Engineer: The target is an ArsR family transcriptional regulator from Gammaproteobacteria: MKYLFKGMQSPERFELLLSLTRISSENVISALKDYLVRGMDKKAAALTNHVEMPNFSAALKKLEEKAAVVEMIKEIDGKK

The starting design is a 93-residue minibinder: GPEEDEAELRRLRVRRRELIVQIKAVLRRMRAFGGPVSQDYRQAVQHLAYLVDLHEALLGAEVPVDVMRDQVEQLGDFLEYARWQLRRAIRAQ

Backbone model:
Amino acid sequence: MKYLFKGMQSPERFELLLSLTRISSENVISALKDYLVRGMDKKAAALTNHVEMPNFSAALKKLEEKAAVVEMIKEIDGKK
Amino acid sequence: GPEEDEAELRRLRVRRRELIVQIKAVLRRMRAFGGPVSQDYRQAVQHLAYLVDLHEALLGAEVPVDVMRDQVEQLGDFLEYARWQLRRAIRAQ
């Protein structure tokens, strides 16, 4: 299941999720932000930032994995 | 080929219409839910309403098959997320 959608992340939430990853490429980070915060289409965000789609997709998957863990924690804490 | 693309577009249009029906149903349920909700839940409600308006405005527009695939995928993914938000809100009640 996906938890991260085009244009739906606040800058603050994006930076927190990013901080849980080892992603360090400025081009990849800018592409992810253009997609998740600014609401640019995936292909356009990757192209504008000179990121190959496989690299962009891999980086987005890393963020999705962290977002999934955050949601699992929230669900556990909410049950208590 | 062109015939395969046209057949796929027809299937995708049917699927898109089915997803919009389901999105409208989830949106109605989420709006009617009377318990406490998170900010993410409220954002999901707003986005479902946006998707309904957007895709109804695009009915009849001709798009390449790859664009239609992306639209259908986006709708399906967000519908699953919205249902999950609703279930989570119900369980937290």

Where do they meet?

Analyst: All structures and outcomes here are computed, and none of these binders has been made or measured. Binder helices 2 and 3 cover target Met1, Lys2, Tyr3, Phe5 and Met8, on the N-terminal loop, and form salt bridges with Glu71, Lys74 and Glu75 on a target helix.

Engineer: What comes of mutating binder Glu62 to Asp in a loop and Gln74 to Glu in helix 3?

Analyst: The calculation favors the pair, which becomes the running best. Position 62 has no stable target contact either way, and Glu74 gains only a glancing touch with target Tyr35, so the contacts hardly explain the gain.

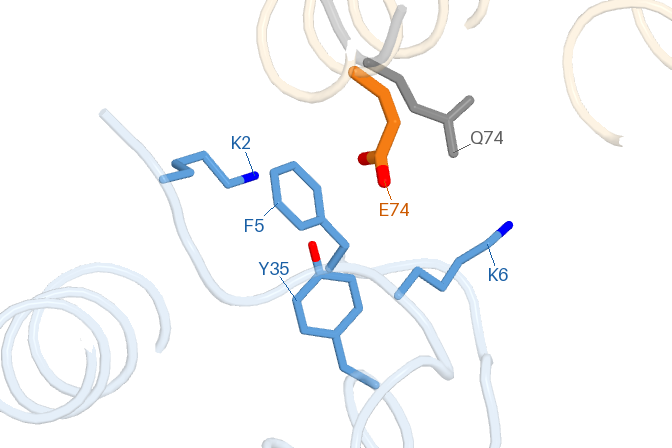
Gln74 to Glu, with the old side chain gray, the new one orange, and target Lys2, Phe5, Lys6 and Tyr35 blue. These views use one predicted model apiece and draw its polar contacts as dashes; some don't hold up in repeat predictions, and the text doesn't count them.

Engineer: And Asp40 to Tyr in helix 2, with Asp77 to Asn in helix 3?

Analyst: That is expected to be a weaker binder, so it is dropped. Tyr40 trades a salt bridge with target Lys74 for packing against target Arg13. Asn77 still rests on target Lys2 but cannot pair with its charge. Either lost acid could be responsible.

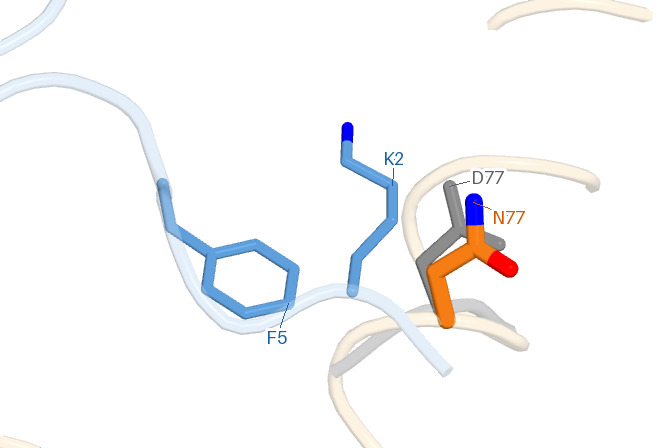
Asp77 to Asn beside target Lys2 and Phe5.

Engineer: What about Leu58 to Ala in helix 2 and Trp84 to Phe in helix 3?

Analyst: A stronger binder is expected, and both mutations carry forward. Position 58 lies outside the interface. The smaller ring at 84 keeps target Met1 and Tyr3 while letting go of Glu71. It may fit more comfortably, though this trial does not isolate it.

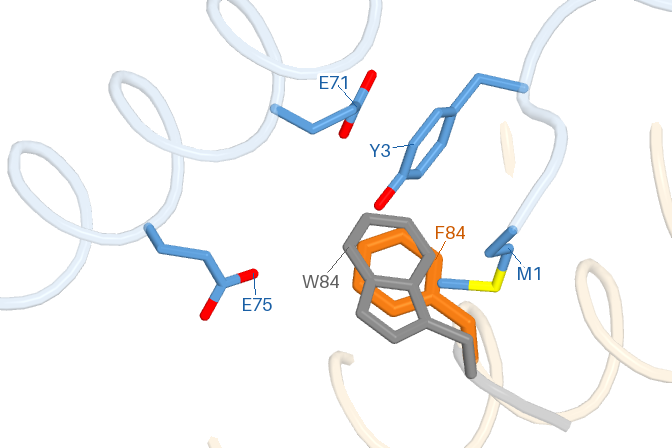
Trp84 to Phe with target Met1, Tyr3, Glu71 and Glu75.

Engineer: Suppose helix 3 takes Asp66 to Val, Asp77 to Leu, Tyr81 to Ile and Arg88 to Tyr?

Analyst: The calculation strongly disfavors that, and the running best stands. In that design, Asp66 pairs with target Lys43, Asp77 with target Lys2, and Arg88 with target Glu71 and Glu75, while Tyr81 lies against target Tyr3 and Phe5. The variant cannot be placed reliably, perhaps because it gives up those charges and that ring together.

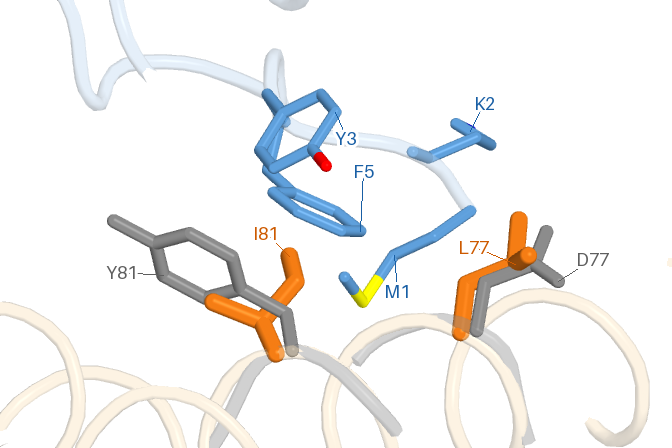
Tyr81 to Ile and Asp77 to Leu, overlaid on the earlier pose, with target Met1, Lys2, Tyr3 and Phe5.

Engineer: How do Val26 to Leu in helix 1 and Gln43 to Glu in helix 2 fare?

Analyst: Predicted binding is about the same, and neither is kept. Position 26 does not engage the target. Gln43 nestles against target Met8 and hydrogen-bonds to its backbone, whereas Glu43 only grazes it, at little apparent cost.

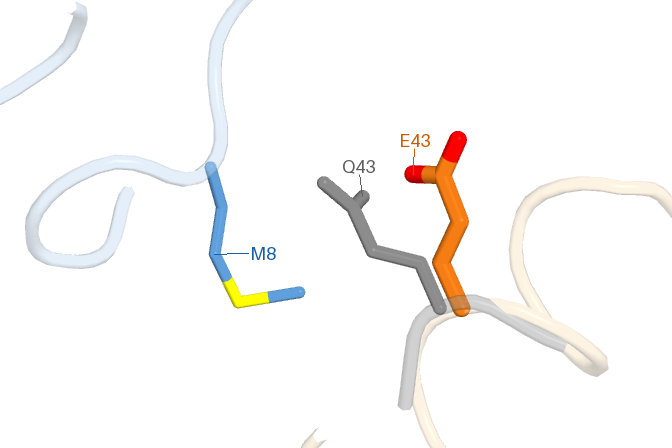
Gln43 to Glu next to target Met8.

Engineer: What of Ala44 to Leu in helix 2, with Asp66 to Ala, Arg88 to Ala and Arg91 to Val in helix 3?

Analyst: This is expected to be a far weaker binder and is set aside. Ala88 loses the salt bridges to target Glu71 and Glu75 and the hydrogen bond to Glu71's backbone. Val91 leaves target Glu75 to lean on Lys79. Target Lys43 loses both binder Asp66 and the unmutated Asp70 as partners, while Leu44 merely brushes target Met8. The new nonpolar contacts seem a poor substitute for charge pairing.

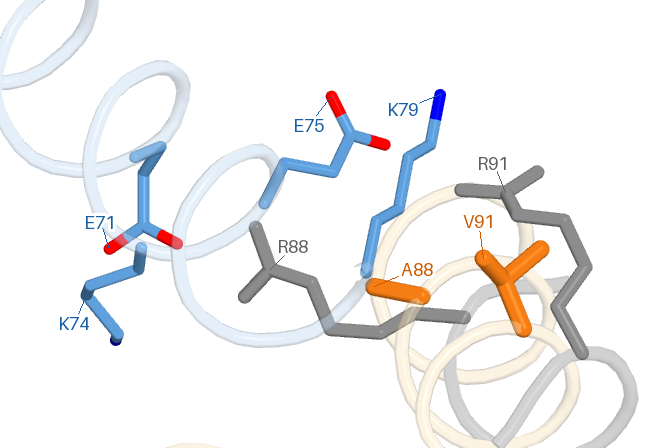
Arg88 to Ala and Arg91 to Val with target Glu71, Lys74, Glu75 and Lys79.

Engineer: And Asp70 to Leu with Glu74 to Val, both in helix 3?

Analyst: They are heavily disfavored by the calculation, so both acids stay. Asp70 bridges to target Lys43, and Glu74 lightly touches target Tyr35. No dependable bound arrangement emerges with these nonpolar replacements. Losing the lysine's partner is a plausible cause.

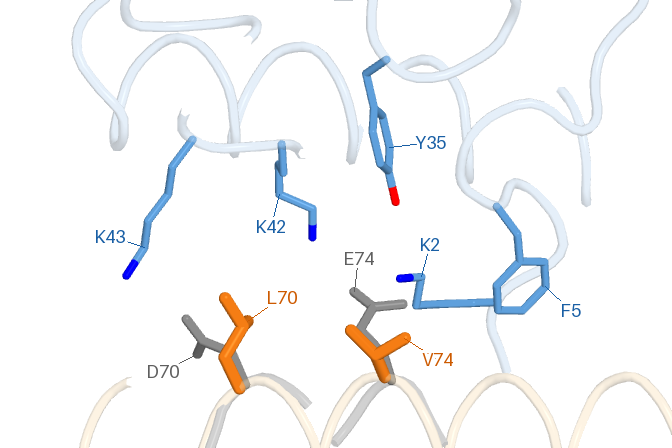
Glu74 to Val and Asp70 to Leu, overlaid on the earlier pose, with target residues including Tyr35 and Lys43.

Engineer: What if Gln43 to Glu comes with Ala7 to Glu in helix 1?

Analyst: The calculation has no real preference, and the running best holds. Position 7 stays out of contact, and Glu43 again only skims target Met8. That suggests the glutamine's hydrogen bond is dispensable.

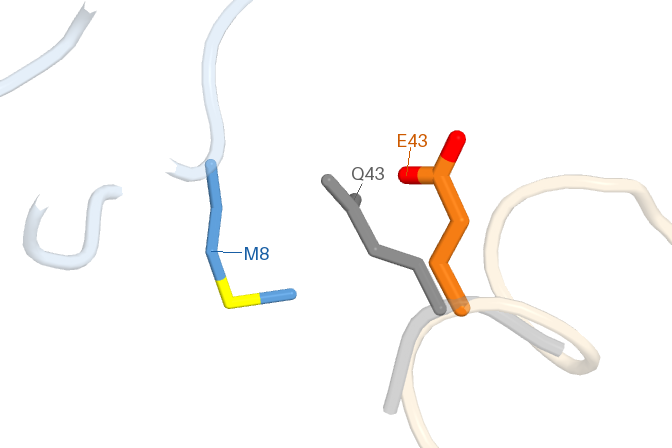
Gln43 to Glu with target Met8.

Engineer: How about Gln46 to Glu and Ala57 to Glu in helix 2?

Analyst: Expected binding is essentially unchanged, so neither carries forward. These positions make no lasting target contact before or after, which may be why added charge is tolerated.

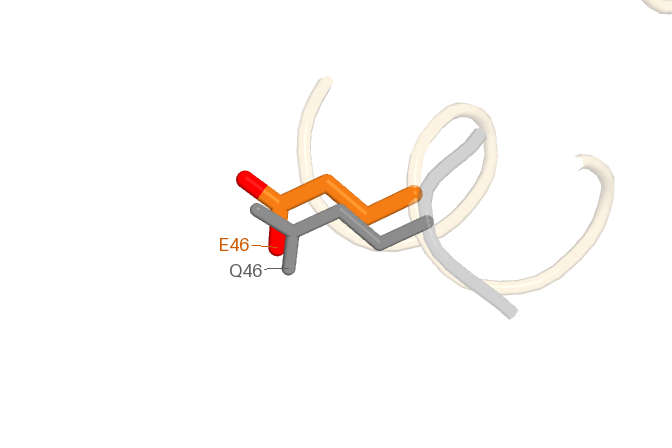
Gln46 to Glu, with no target residue near enough to draw.

Engineer: What happens with Tyr81 to Phe and Phe84 to Trp in helix 3?

Analyst: A much weaker binder is expected, and the pair is discarded. Phe81 still meets target Tyr3 and Phe5, and Trp84 adds target Glu71 to its contacts with Met1 and Tyr3. Elsewhere, however, binder Gln43 loses target Met8, and binder Arg88 loses its hydrogen bond to target Glu71's backbone. The bulkier ring, the missing hydroxyl or both may shift how the binder sits.

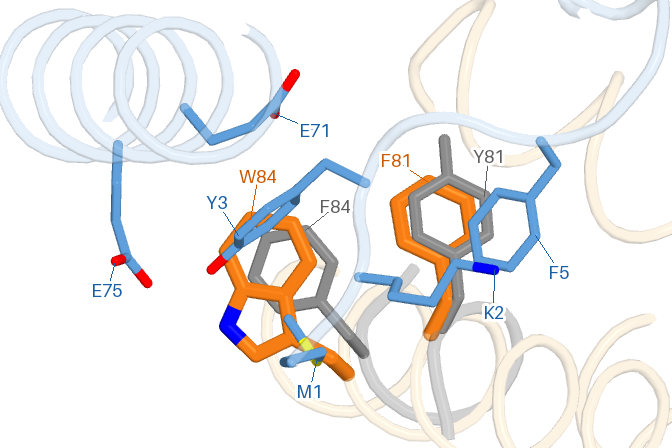
Phe84 to Trp and Tyr81 to Phe with target residues including Met1, Tyr3, Phe5 and Glu71.

Engineer: And Ile23 to Ala in helix 1, with Met68 to Ala, Gln71 to Ser and Glu80 to Pro in helix 3?

Analyst: This set is favored by the calculation and becomes the running best. Binder positions 23, 68 and 71 have no persistent target contact. Pro80 rests against target Met1, as the glutamate does, and binder Phe84 now reaches target Glu71. Proline often bends a helix, and its nonpolar ring may suit methionine, but no single mutation can take the credit.

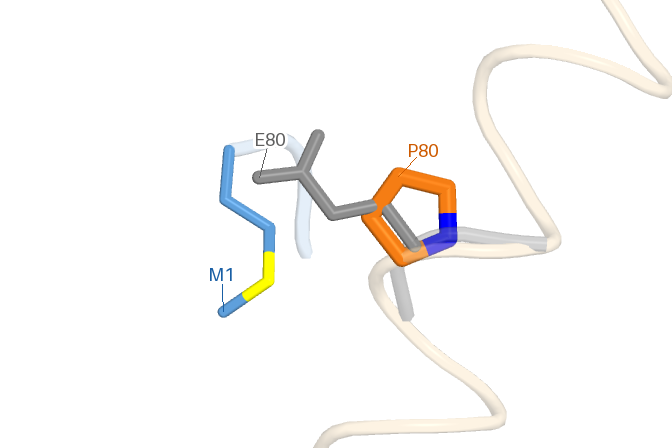
Glu80 to Pro beside target Met1.

Engineer: Suppose helix 2 takes Asp40 to Phe and Ala44 to Gly, and helix 3 takes Asp70 to His and Asp77 to Arg?

Analyst: The calculation sharply disfavors the set, and none is kept. The aspartates' salt bridges to target Lys74, Lys43 and Lys2 vanish, and the binder docks differently. Phe40 and Arg77 find no stable partner, while Gly44 just reaches target Met1 and His70 grazes target Lys2. Those acids may help orient the binder.

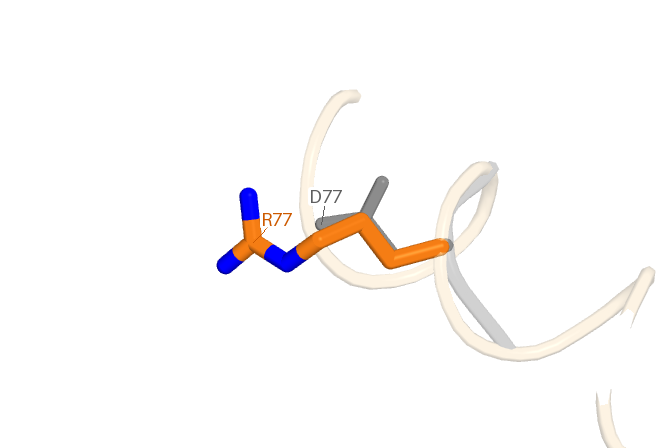
Asp77 to Arg, with the old binder overlaid on the new pose and no target residue near enough to draw.

Engineer: What about Phe78 to Ile and Arg88 to Thr in helix 3?

Analyst: That is expected to be a far weaker binder, leaving the running best in place. Phe78 spans target Phe5 and Met8, but isoleucine reaches only Phe5. Short, neutral Thr88 loses the arginine's hold on target Glu71 and Glu75. Either loss could matter.

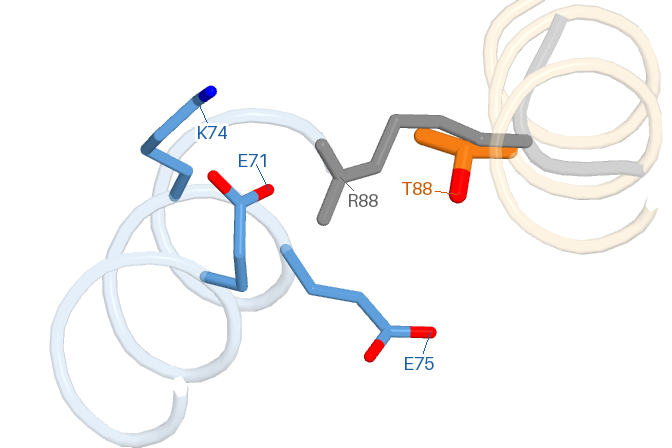
Arg88 to Thr with target Glu71, Lys74 and Glu75.

Engineer: How do Asp70 to Met and Tyr81 to Glu fare in the same helix?

Analyst: The pair is strongly disfavored by the calculation and is dropped. No trustworthy placement results. Methionine cannot replace the salt bridge to target Lys43, and glutamate would put a charge where a ring meets target Tyr3 and Phe5, probably a poor match.

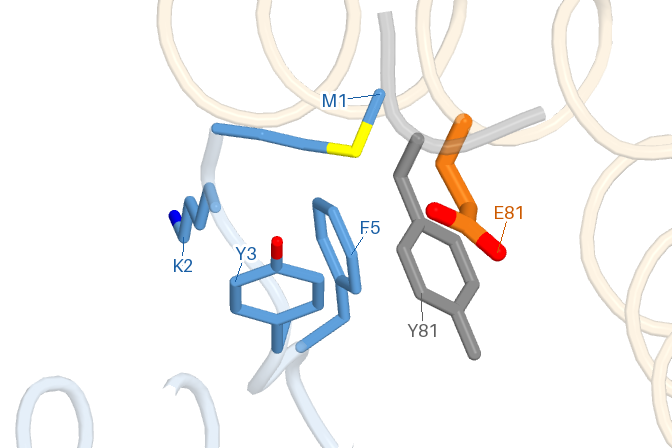
Tyr81 to Glu with target Met1, Lys2, Tyr3 and Phe5.

Engineer: And Asp70 to Leu, Glu74 to Lys, Asp77 to Thr and Arg91 to Trp, all in helix 3?

Analyst: A much weaker binder is expected, so the running best stays. The mutations remove the partners of target Lys43, Lys2 and Glu75, and put a positive charge where Glu74 brushes target Lys6. The variant's docking is uncertain, so charge mismatch is only an inference.

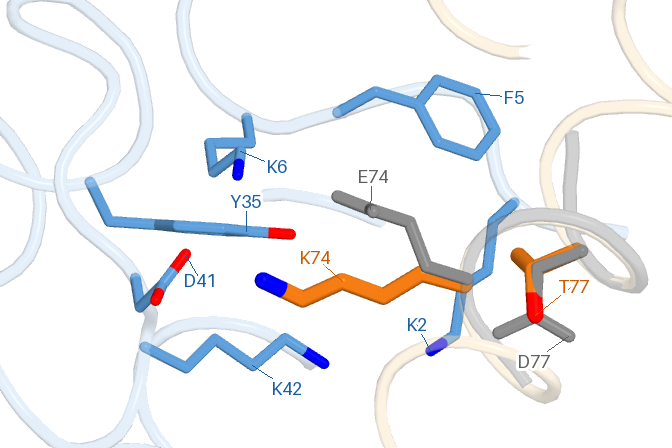
Glu74 to Lys and Asp77 to Thr, overlaid on the earlier pose, with target residues including Lys2, Phe5 and Lys6.

Engineer: What do His55 to Gln and Gly60 to Arg do in helix 2?

Analyst: Predicted binding stays roughly level, and they are not adopted. Neither position engages the target with its old or new residue.

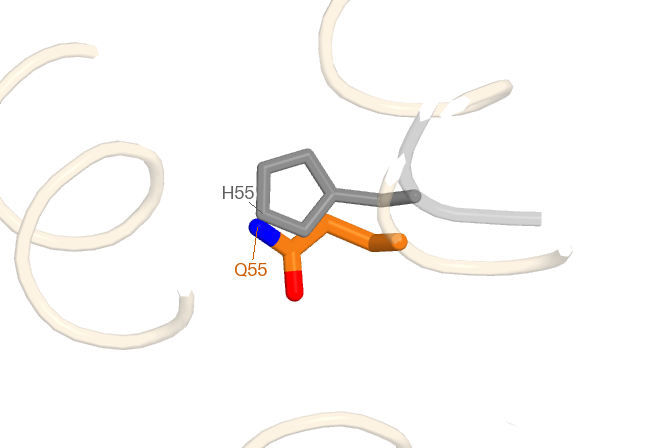
His55 to Gln, with no target residue near enough to draw.

Engineer: Which design is best overall?

Analyst: The one carrying Ile23 to Ala, Leu58 to Ala, Glu62 to Asp, Met68 to Ala, Gln71 to Ser, Gln74 to Glu, Glu80 to Pro and Trp84 to Phe. It has a confidently modelled interface and is expected to be a far stronger binder than the start.

Its sequence is: GPEEDEAELRRLRVRRRELIVQAKAVLRRMRAFGGPVSQDYRQAVQHLAYLVDLHEAALGADVPVDVARDSVEELGDFLPYARFQLRRAIRAQ

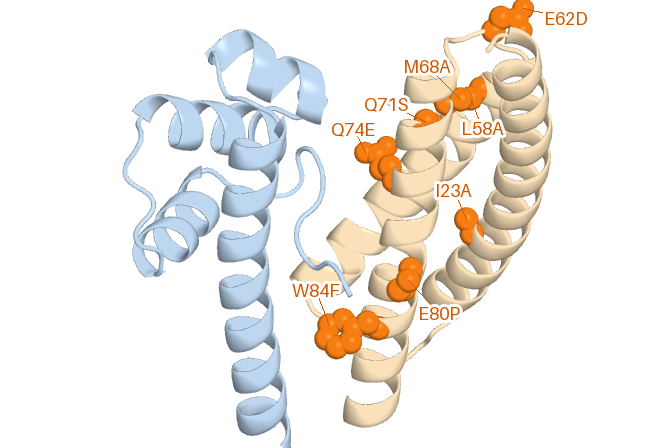
The whole final complex, with the target pale blue, the binder pale orange and side chains that differ from the start as orange spheres.

Engineer: So what does this target want from a binder?

Analyst: The predictions favor aromatic rings against the target's N-terminal loop: binder Phe78 on Phe5 and Met8, binder Tyr81 on Tyr3 and Phe5, and binder Phe84 on Met1 and Tyr3. Binder Pro80, His47 and Gln43 complete that patch, though position 43 tolerates glutamate.

Around it they favor complementary charges: acids at binder 40, 70 and 77 for target Lys74, Lys43 and Lys2, and arginines at 88 and 91 for the target's Glu71 and Glu75 patch. Because the mutations come in groups, these individual roles are inferred. The predictions argue against neutralizing or reversing those charges, replacing the rings with aliphatic or acidic side chains, and combining Phe81 with Trp84.